Mutating a nanobody against the putative sulfurtransferase KAT

The target is KAT, a putative thiosulfate sulfurtransferase from muroid rodents. Its site is a mostly helical surface with a few loop residues, mixing hydrophobic and charged side chains. Nothing here is measured: both structures and outcomes are computed predictions.

Target sequence: MLRVALLRLSHTVASAGTMTGVPTVSFSELRSLLASGRARLFDVRSREEAEAGTIPGALNIPVSELEVALTMDPAAFQALYSAEKPKLEDKNLIFFCQLGKRGFQATQLAQSLGYTGARNYPGAYKEWLEKEG

Starting nanobody sequence: QVQLQESGGGLVQAGGSLRLSCAASGFTFSDFVMGWYRQAPGKEREFVAAINSRGYIVYADSVKGRFTISRDNAKNTVYLQMNSLKPEDTAVYYCAASRIRRGELEDYWGQGTQVTVSS

Predicted structure:
Amino acid sequence: MLRVALLRLSHTVASAGTMTGVPTVSFSELRSLLASGRARLFDVRSREEAEAGTIPGALNIPVSELEVALTMDPAAFQALYSAEKPKLEDKNLIFFCQLGKRGFQATQLAQSLGYTGARNYPGAYKEWLEKEG
Amino acid sequence: QVQLQESGGGLVQAGGSLRLSCAASGFTFSDFVMGWYRQAPGKEREFVAAINSRGYIVYADSVKGRFTISRDNAKNTVYLQMNSLKPEDTAVYYCAASRIRRGELEDYWGQGTQVTVSS
Repeated sequence: MLRVALLRLSHTVASAGTMTGVPTVSFSELRSLLASGRARLFDVRSREEAEAGTIPGALNIPVSELEVALTMDPAAFQALYSAEKPKLEDKNLIFFCQLGKRGFQATQLAQSLGYTGARNYPGAYKEWLEKEG
Repeated sequence: QVQLQESGGGLVQAGGSLRLSCAASGFTFSDFVMGWYRQAPGKEREFVAAINSRGYIVYADSVKGRFTISRDNAKNTVYLQMNSLKPEDTAVYYCAASRIRRGELEDYWGQGTQVTVSS
């Protein structure tokens, strides 16, 4: 799988290791995708943070557990999370956390595993609360 | 040759303990998520626990608090400590090694070891 390496290097000569980005979604685009049912949203904060409130419809998988979760077979994922395991070809698999850092890490991980439809919501739960809350 | 060899199964009374081991060879152990699944007669195989190379763990709700998974990367071995065993824990327990490579799930399975919990 070469997609993570290409994203980390950018489409031109990369000059710094931090120039590699992940695909993102803005607040307005996120709202549009959720309204049309075209996105799956993953809250990668701790269970305690998600229990205190999350974006409606989000599935909570703490970032520390994400590799194990995405590597288990689909029936196990369904049994554990009461949700369908995302398919590698699924688009708009959107990861967010409280302030943005863990969501970026989760997106990098998912991309490295071959989930090329993974995107970060960098405004995160803080922005969501400010605008919807 | 990839090999996963489970051991440590047996017959135990309810409330008892067993420790399963799975010795792995034929692959780079540290690249794989290691896990345990179980299958009771007439039922589908179910997830029990898994641990990645950095030590992050997921447990099935039915075993959380009673079972502990661990791995020893130097010995290429994963363990399942099973405490407070119940008759419903009776099953064949399978070791699995899994990774995603080039967008595909690659997994390997052991032959299984029987755990029988009597009431």

Numbering is sequential along each chain, with no antibody scheme. At the start, the binder's Val33 (CDR1) rests against target Glu67, Val68 and Thr71. In CDR2, Asn52, Tyr56 and Val58 line the target's stretch from Ser64 to Val68, while Ile100 (CDR3) meets target Leu113. In the framework, Phe47 covers target Met72, Ala76 and Leu80, Arg45 forms a salt bridge with target Asp73, and Lys64 lies near the like charge of target Arg47.

Each trial mutates the best binder so far, called the parent sequence.

Does the variant with leucine in place of Val33 and tryptophan in place of Ser98 improve predicted binding? No, it is a large regression. In the parent, Val33 fits against target Glu67, Val68 and Thr71, and Ser98 (CDR3) grazes Thr71. The variant cannot be placed reliably on the target, so its contacts are unknown. Both mutations add bulk and may crowd Thr71, but this trial cannot separate them.

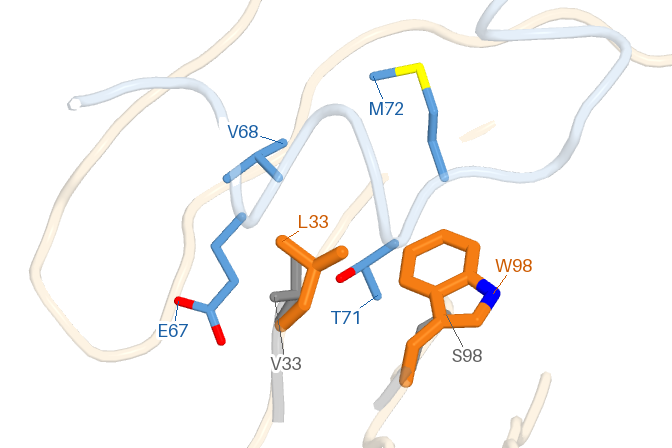
Leucine in place of Val33 and tryptophan in place of Ser98 are overlaid on the parent's pose, with old side chains gray, new ones orange, and target Glu67, Val68, Thr71 and Met72 blue. In every panel, a dashed line is a polar contact in that particular model; the text goes by what most predictions agree on, which may be fewer bonds.

True or false: aspartate in place of Val33 and phenylalanine in place of Val58 change binding very little. False; predicted binding deteriorates sharply. Both valines touch target Val68 in the parent, and no dependable complex emerges without them. Aspartate would put a negative charge beside target Glu67, and phenylalanine may be too large for the space by Glu65 and Val68. Either could be responsible.

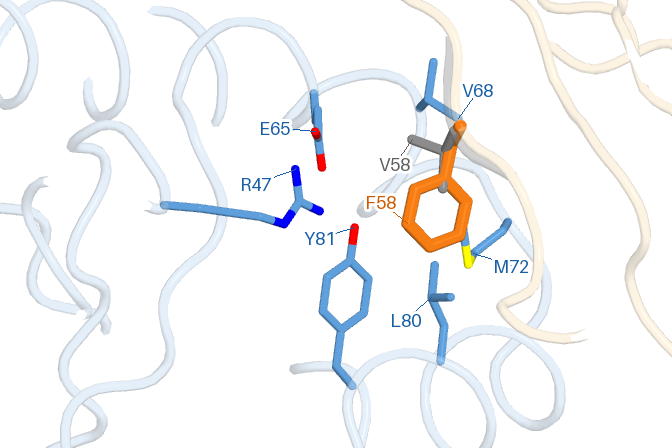
Phenylalanine in place of Val58 is overlaid on the parent's pose near target Glu65, Val68, Leu80 and Tyr81.

Is alanine in place of Gly103 a neutral change for binding? Yes, it is predicted to be about neutral. This CDR3 glycine brushes target Leu88 and Leu113, and alanine brushes only Leu88. An extra methyl group seems to matter little at the rim of the interface. The parent sequence stays.

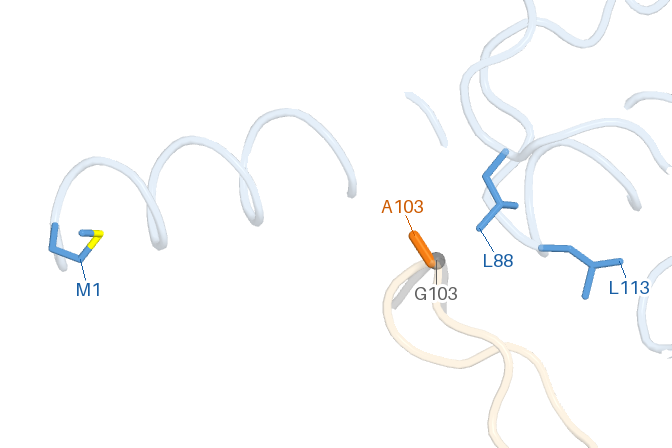
Alanine in place of Gly103 is shown with target Met1, Leu88 and Leu113.

Would aspartate in place of Val58 be a gain or a loss for binding? A large predicted loss. Valine lies against target Glu65 and Val68, whereas the variant finds no convincing orientation. A carboxylate here would probably repel Glu65 and be costly to bury against Val68, suggesting that this position needs a nonpolar side chain.

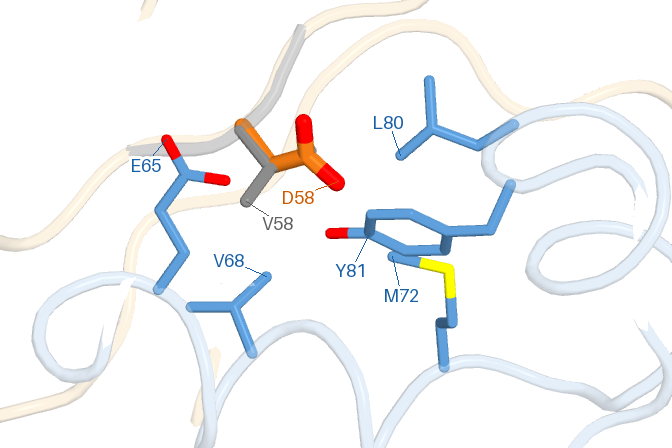
Aspartate in place of Val58 is overlaid on the parent's pose near target Glu65, Val68 and Leu80.

Is binding worse or better with isoleucine in place of Tyr56 and proline in place of Leu105? Far worse, in the prediction. Tyr56 leans on target Ser64 and Leu105 (CDR3) just reaches target Thr71, but the variant's placement is uncertain. Isoleucine may be a poor substitute for a flat ring, or proline may distort the CDR3 backbone.

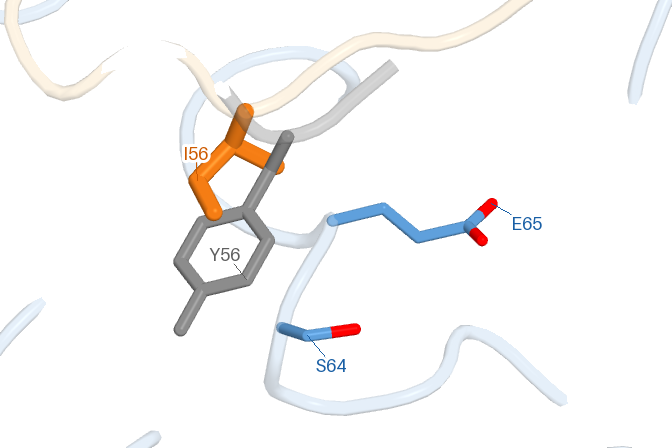
Isoleucine in place of Tyr56 is shown with target Ser64 and Glu65.

Do glutamine in place of Asn52 and valine in place of Tyr56 improve complementarity? No, modelled binding worsens greatly. In the parent, Asn52 hydrogen bonds to target Glu67 and touches Val68, while Tyr56 covers target Ser64. The variant gives no trustworthy arrangement. Glutamine's extra length could misplace the amide, and valine could fall short of Ser64, though neither is tested alone.

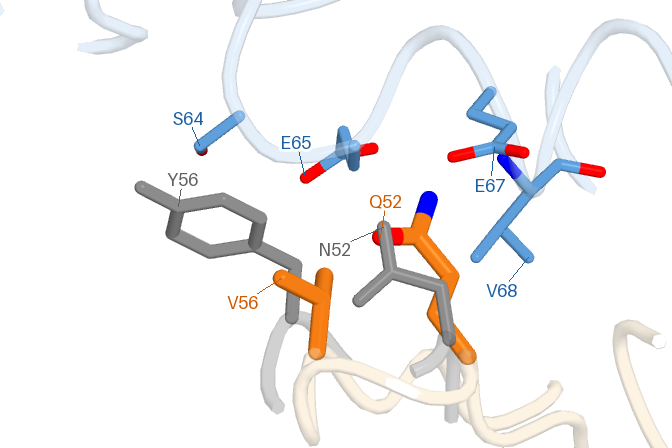
Glutamine in place of Asn52 and valine in place of Tyr56 are shown with target Ser64, Glu65, Glu67 and Val68.

Does glutamate in place of Arg102 represent an improvement? No, a predicted regression. Neither side chain holds a steady contact with the target from this CDR3 position, although elsewhere binder Asn52 loses its packing against target Val68. Reversing the charge may act at a distance, since the site carries the acidic Glu65, Glu67 and Asp73.

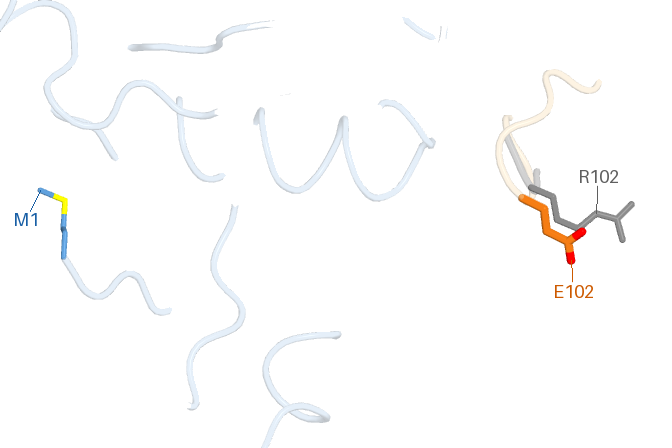
Glutamate in place of Arg102 is shown with target Met1.

True or false: lysine in place of Tyr56 and alanine in place of Gly103 leave binding much the same. False; computed binding deteriorates severely. The parent has Tyr56 on target Ser64 and Gly103 at the rim, and the variant has no reliable position. Because the alanine was neutral alone, lysine is the likelier cause. A flexible, charged chain may not supply the packing of a ring.

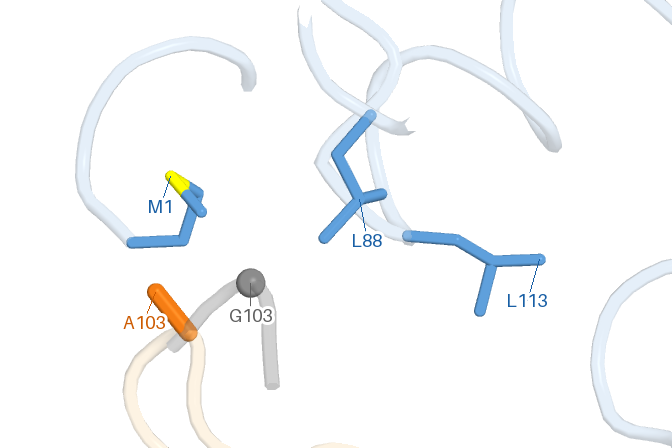
Alanine in place of Gly103 is overlaid on the parent's pose with target Met1, Leu88 and Leu113.

Are phenylalanine in place of Ser98 and arginine in place of Glu104 neutral for binding? No, together they are predicted to be beneficial. Where serine only skims target Thr71, phenylalanine settles against it. Position 104, also in CDR3, makes glancing contact with target Leu88 before and after. The ring's added packing could help, as could a more positive charge near an acidic site, so neither earns sole credit. Both mutations enter the parent sequence.

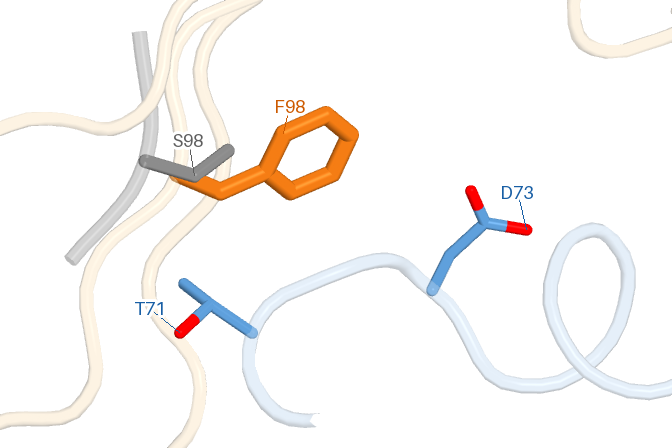
Phenylalanine in place of Ser98 is shown with target Thr71 and Asp73.

Would lysine in place of Val33 and tryptophan in place of Tyr59 be a gain or a loss? A heavy loss in predicted binding. In this parent, Val33 sits against target Val68 and Thr71, and Tyr59 (CDR2) scarcely reaches target Leu80. The variant's contacts cannot be established. Burying a long, charged lysine is a plausible problem, though the larger ring at 59 may contribute.

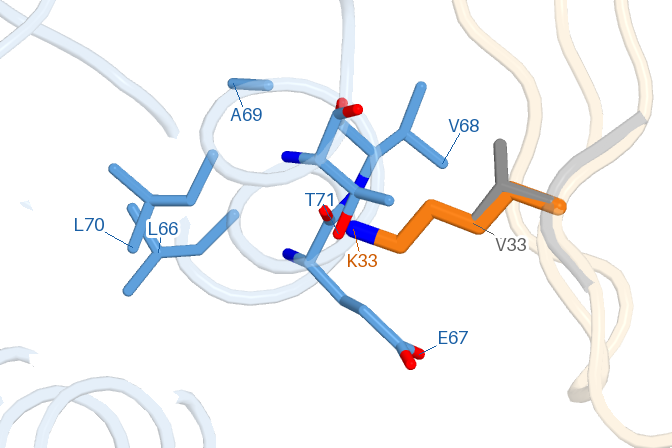
Lysine in place of Val33 is overlaid on the parent's pose near target Glu67, Val68 and Thr71.

Is binding worse or better with serine in place of Val33 and histidine in place of Phe98? It is expected to be much worse. Both parent residues press on target Thr71, and the valine also meets Val68. With smaller, more polar replacements, the binding mode becomes uncertain, perhaps because too much nonpolar cover is removed around Thr71.

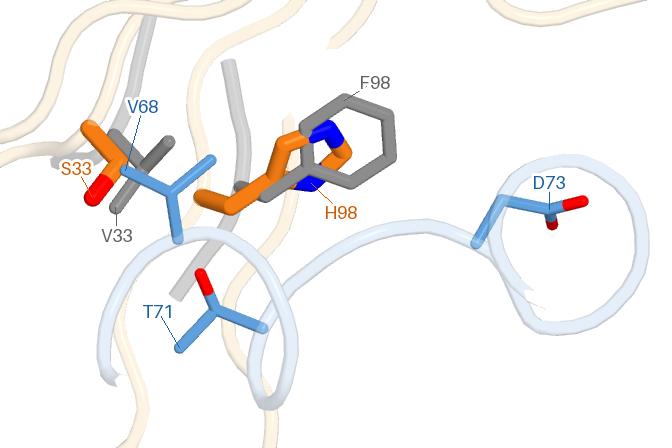
Serine in place of Val33 and histidine in place of Phe98 are shown with target Val68, Thr71 and Asp73.

Does aspartate in place of Leu105 improve complementarity? No, predicted binding worsens drastically. Leu105 now lies against target Thr71 in the parent, and the variant yields no credible complex. Aspartate probably gives up that packing while bringing a negative charge toward target Asp73.

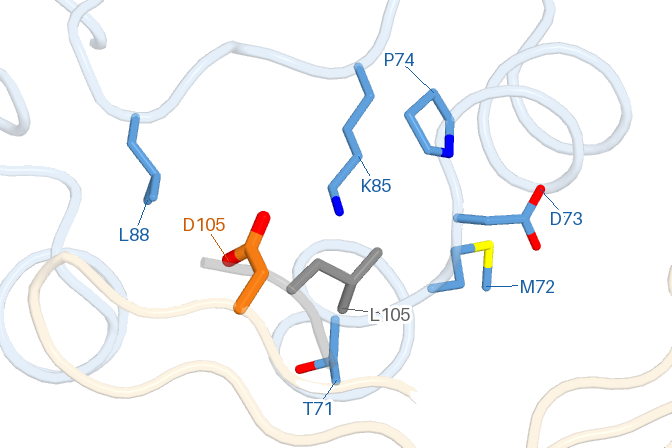
Aspartate in place of Leu105 is shown with target Thr71, Met72, Asp73 and Leu88.

Is the variant with leucine in place of Val33 and asparagine in place of Arg99 an improvement? No, a major predicted regression. Val33 contacts target Val68 and Thr71, and Arg99 (CDR3) lightly touches Thr71, but the variant cannot be positioned with confidence. Both variants with Leu33 fare badly, which suggests a tight space, although each carries another mutation. Here the lost positive charge could also matter.

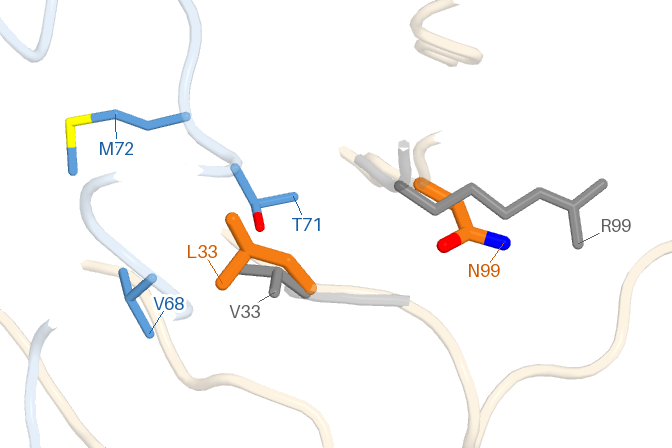
Leucine in place of Val33 and asparagine in place of Arg99 are overlaid on the parent's pose with target Val68, Thr71 and Met72.

True or false: tyrosine in place of Ile57 changes binding very little. False; predicted binding improves. This CDR2 position only grazes target Glu65 with either side chain, so its own contacts do not explain the gain. Its neighbour Val58 gains packing against target Leu80, which may reflect a small shift of the loop. Tyr57 joins the parent sequence.

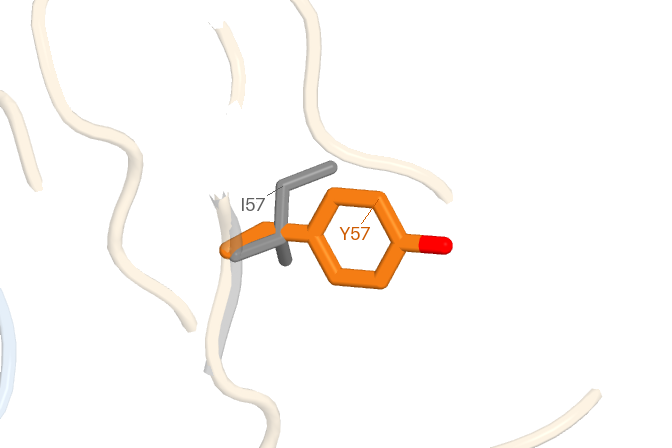
Tyrosine in place of Ile57 is shown with the earlier binder overlaid on the variant's pose.

Is glutamate in place of Arg102 neutral in this new parent sequence? No, it is again predicted to be detrimental. Neither residue keeps a steady contact with the target, so direct contacts offer no explanation. The same result in two backgrounds fits a longer-range charge effect, though a change in loop shape is also possible.

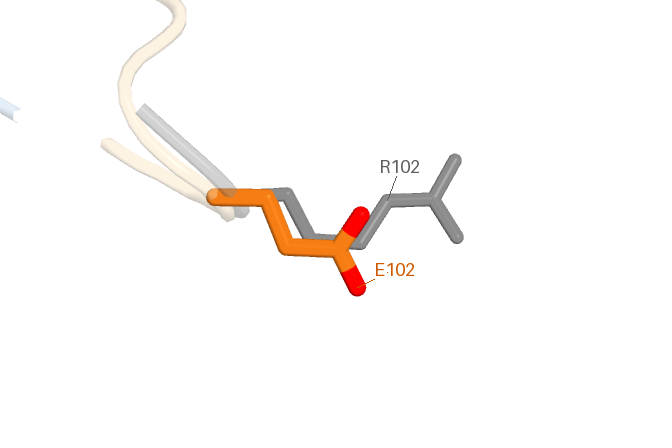
Glutamate in place of Arg102 is shown with the earlier binder overlaid on the variant's pose.

Would histidine in place of Tyr56 and tryptophan in place of Phe98 be a gain or a loss? A predicted gain. Histidine keeps a ring against target Ser64. Phe98 only skims target Thr71 and Asp73 in this parent, whereas tryptophan packs against Thr71 and hydrogen bonds to both its backbone and its side chain. Binder Ile100 also gains contact with Thr71, while Val33 loses its packing on target Val68 and Thr71, and Asn52 loses its packing on Val68. The indole, with an NH that phenylalanine lacks, is an appealing explanation, but its effect is not separated from histidine's. Both mutations are kept.

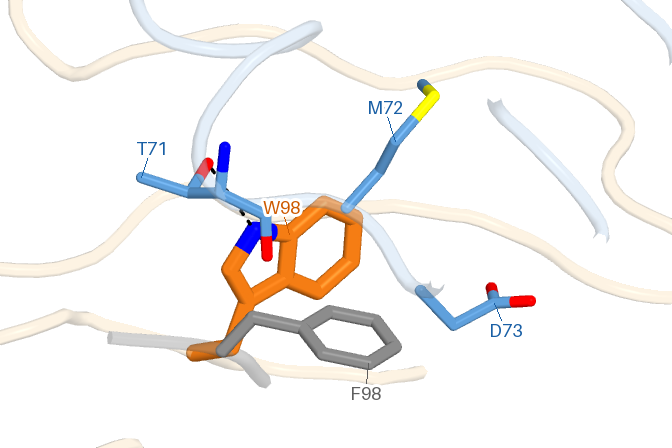
Tryptophan in place of Phe98 is shown with target Thr71, Met72 and Asp73.

The best design overall carries His56, Tyr57, Trp98 and Arg104. It is predicted to bind far better than the start, with a confidently modelled interface.

Final nanobody sequence: QVQLQESGGGLVQAGGSLRLSCAASGFTFSDFVMGWYRQAPGKEREFVAAINSRGHYVYADSVKGRFTISRDNAKNTVYLQMNSLKPEDTAVYYCAAWRIRRGRLEDYWGQGTQVTVSS

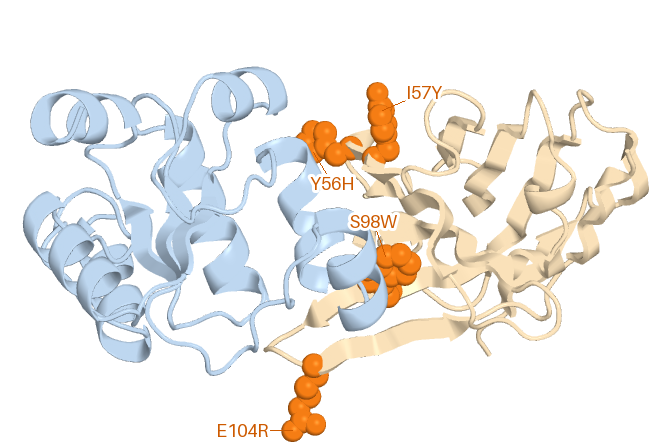
The whole final complex is shown with the target pale blue, the binder pale orange and the side chains that differ from the start as orange spheres.

The predictions favor a binder that covers the target's nonpolar surface and offers hydrogen bonds to the polar groups around it. Target Thr71 is best served by a large aromatic at binder position 98, with tryptophan adding hydrogen bonds, and by hydrophobic Ile100 and Leu105 nearby. Compact valines are favored at binder positions 33 and 58, a ring at 56 against target Ser64, tyrosine at 57, and asparagine at 52 to bond with target Glu67. Untested binder residues complete the modelled interface: Phe47 on target Met72, Ala76 and Leu80, Ala50 on target Val68, and Tyr37 hydrogen bonded to target Asp73.

The predictions most clearly disfavor new negative charge at binder positions 58, 102 and 105. They also argue against replacing Val33 or giving up the ring at 56, though that evidence comes from paired mutations.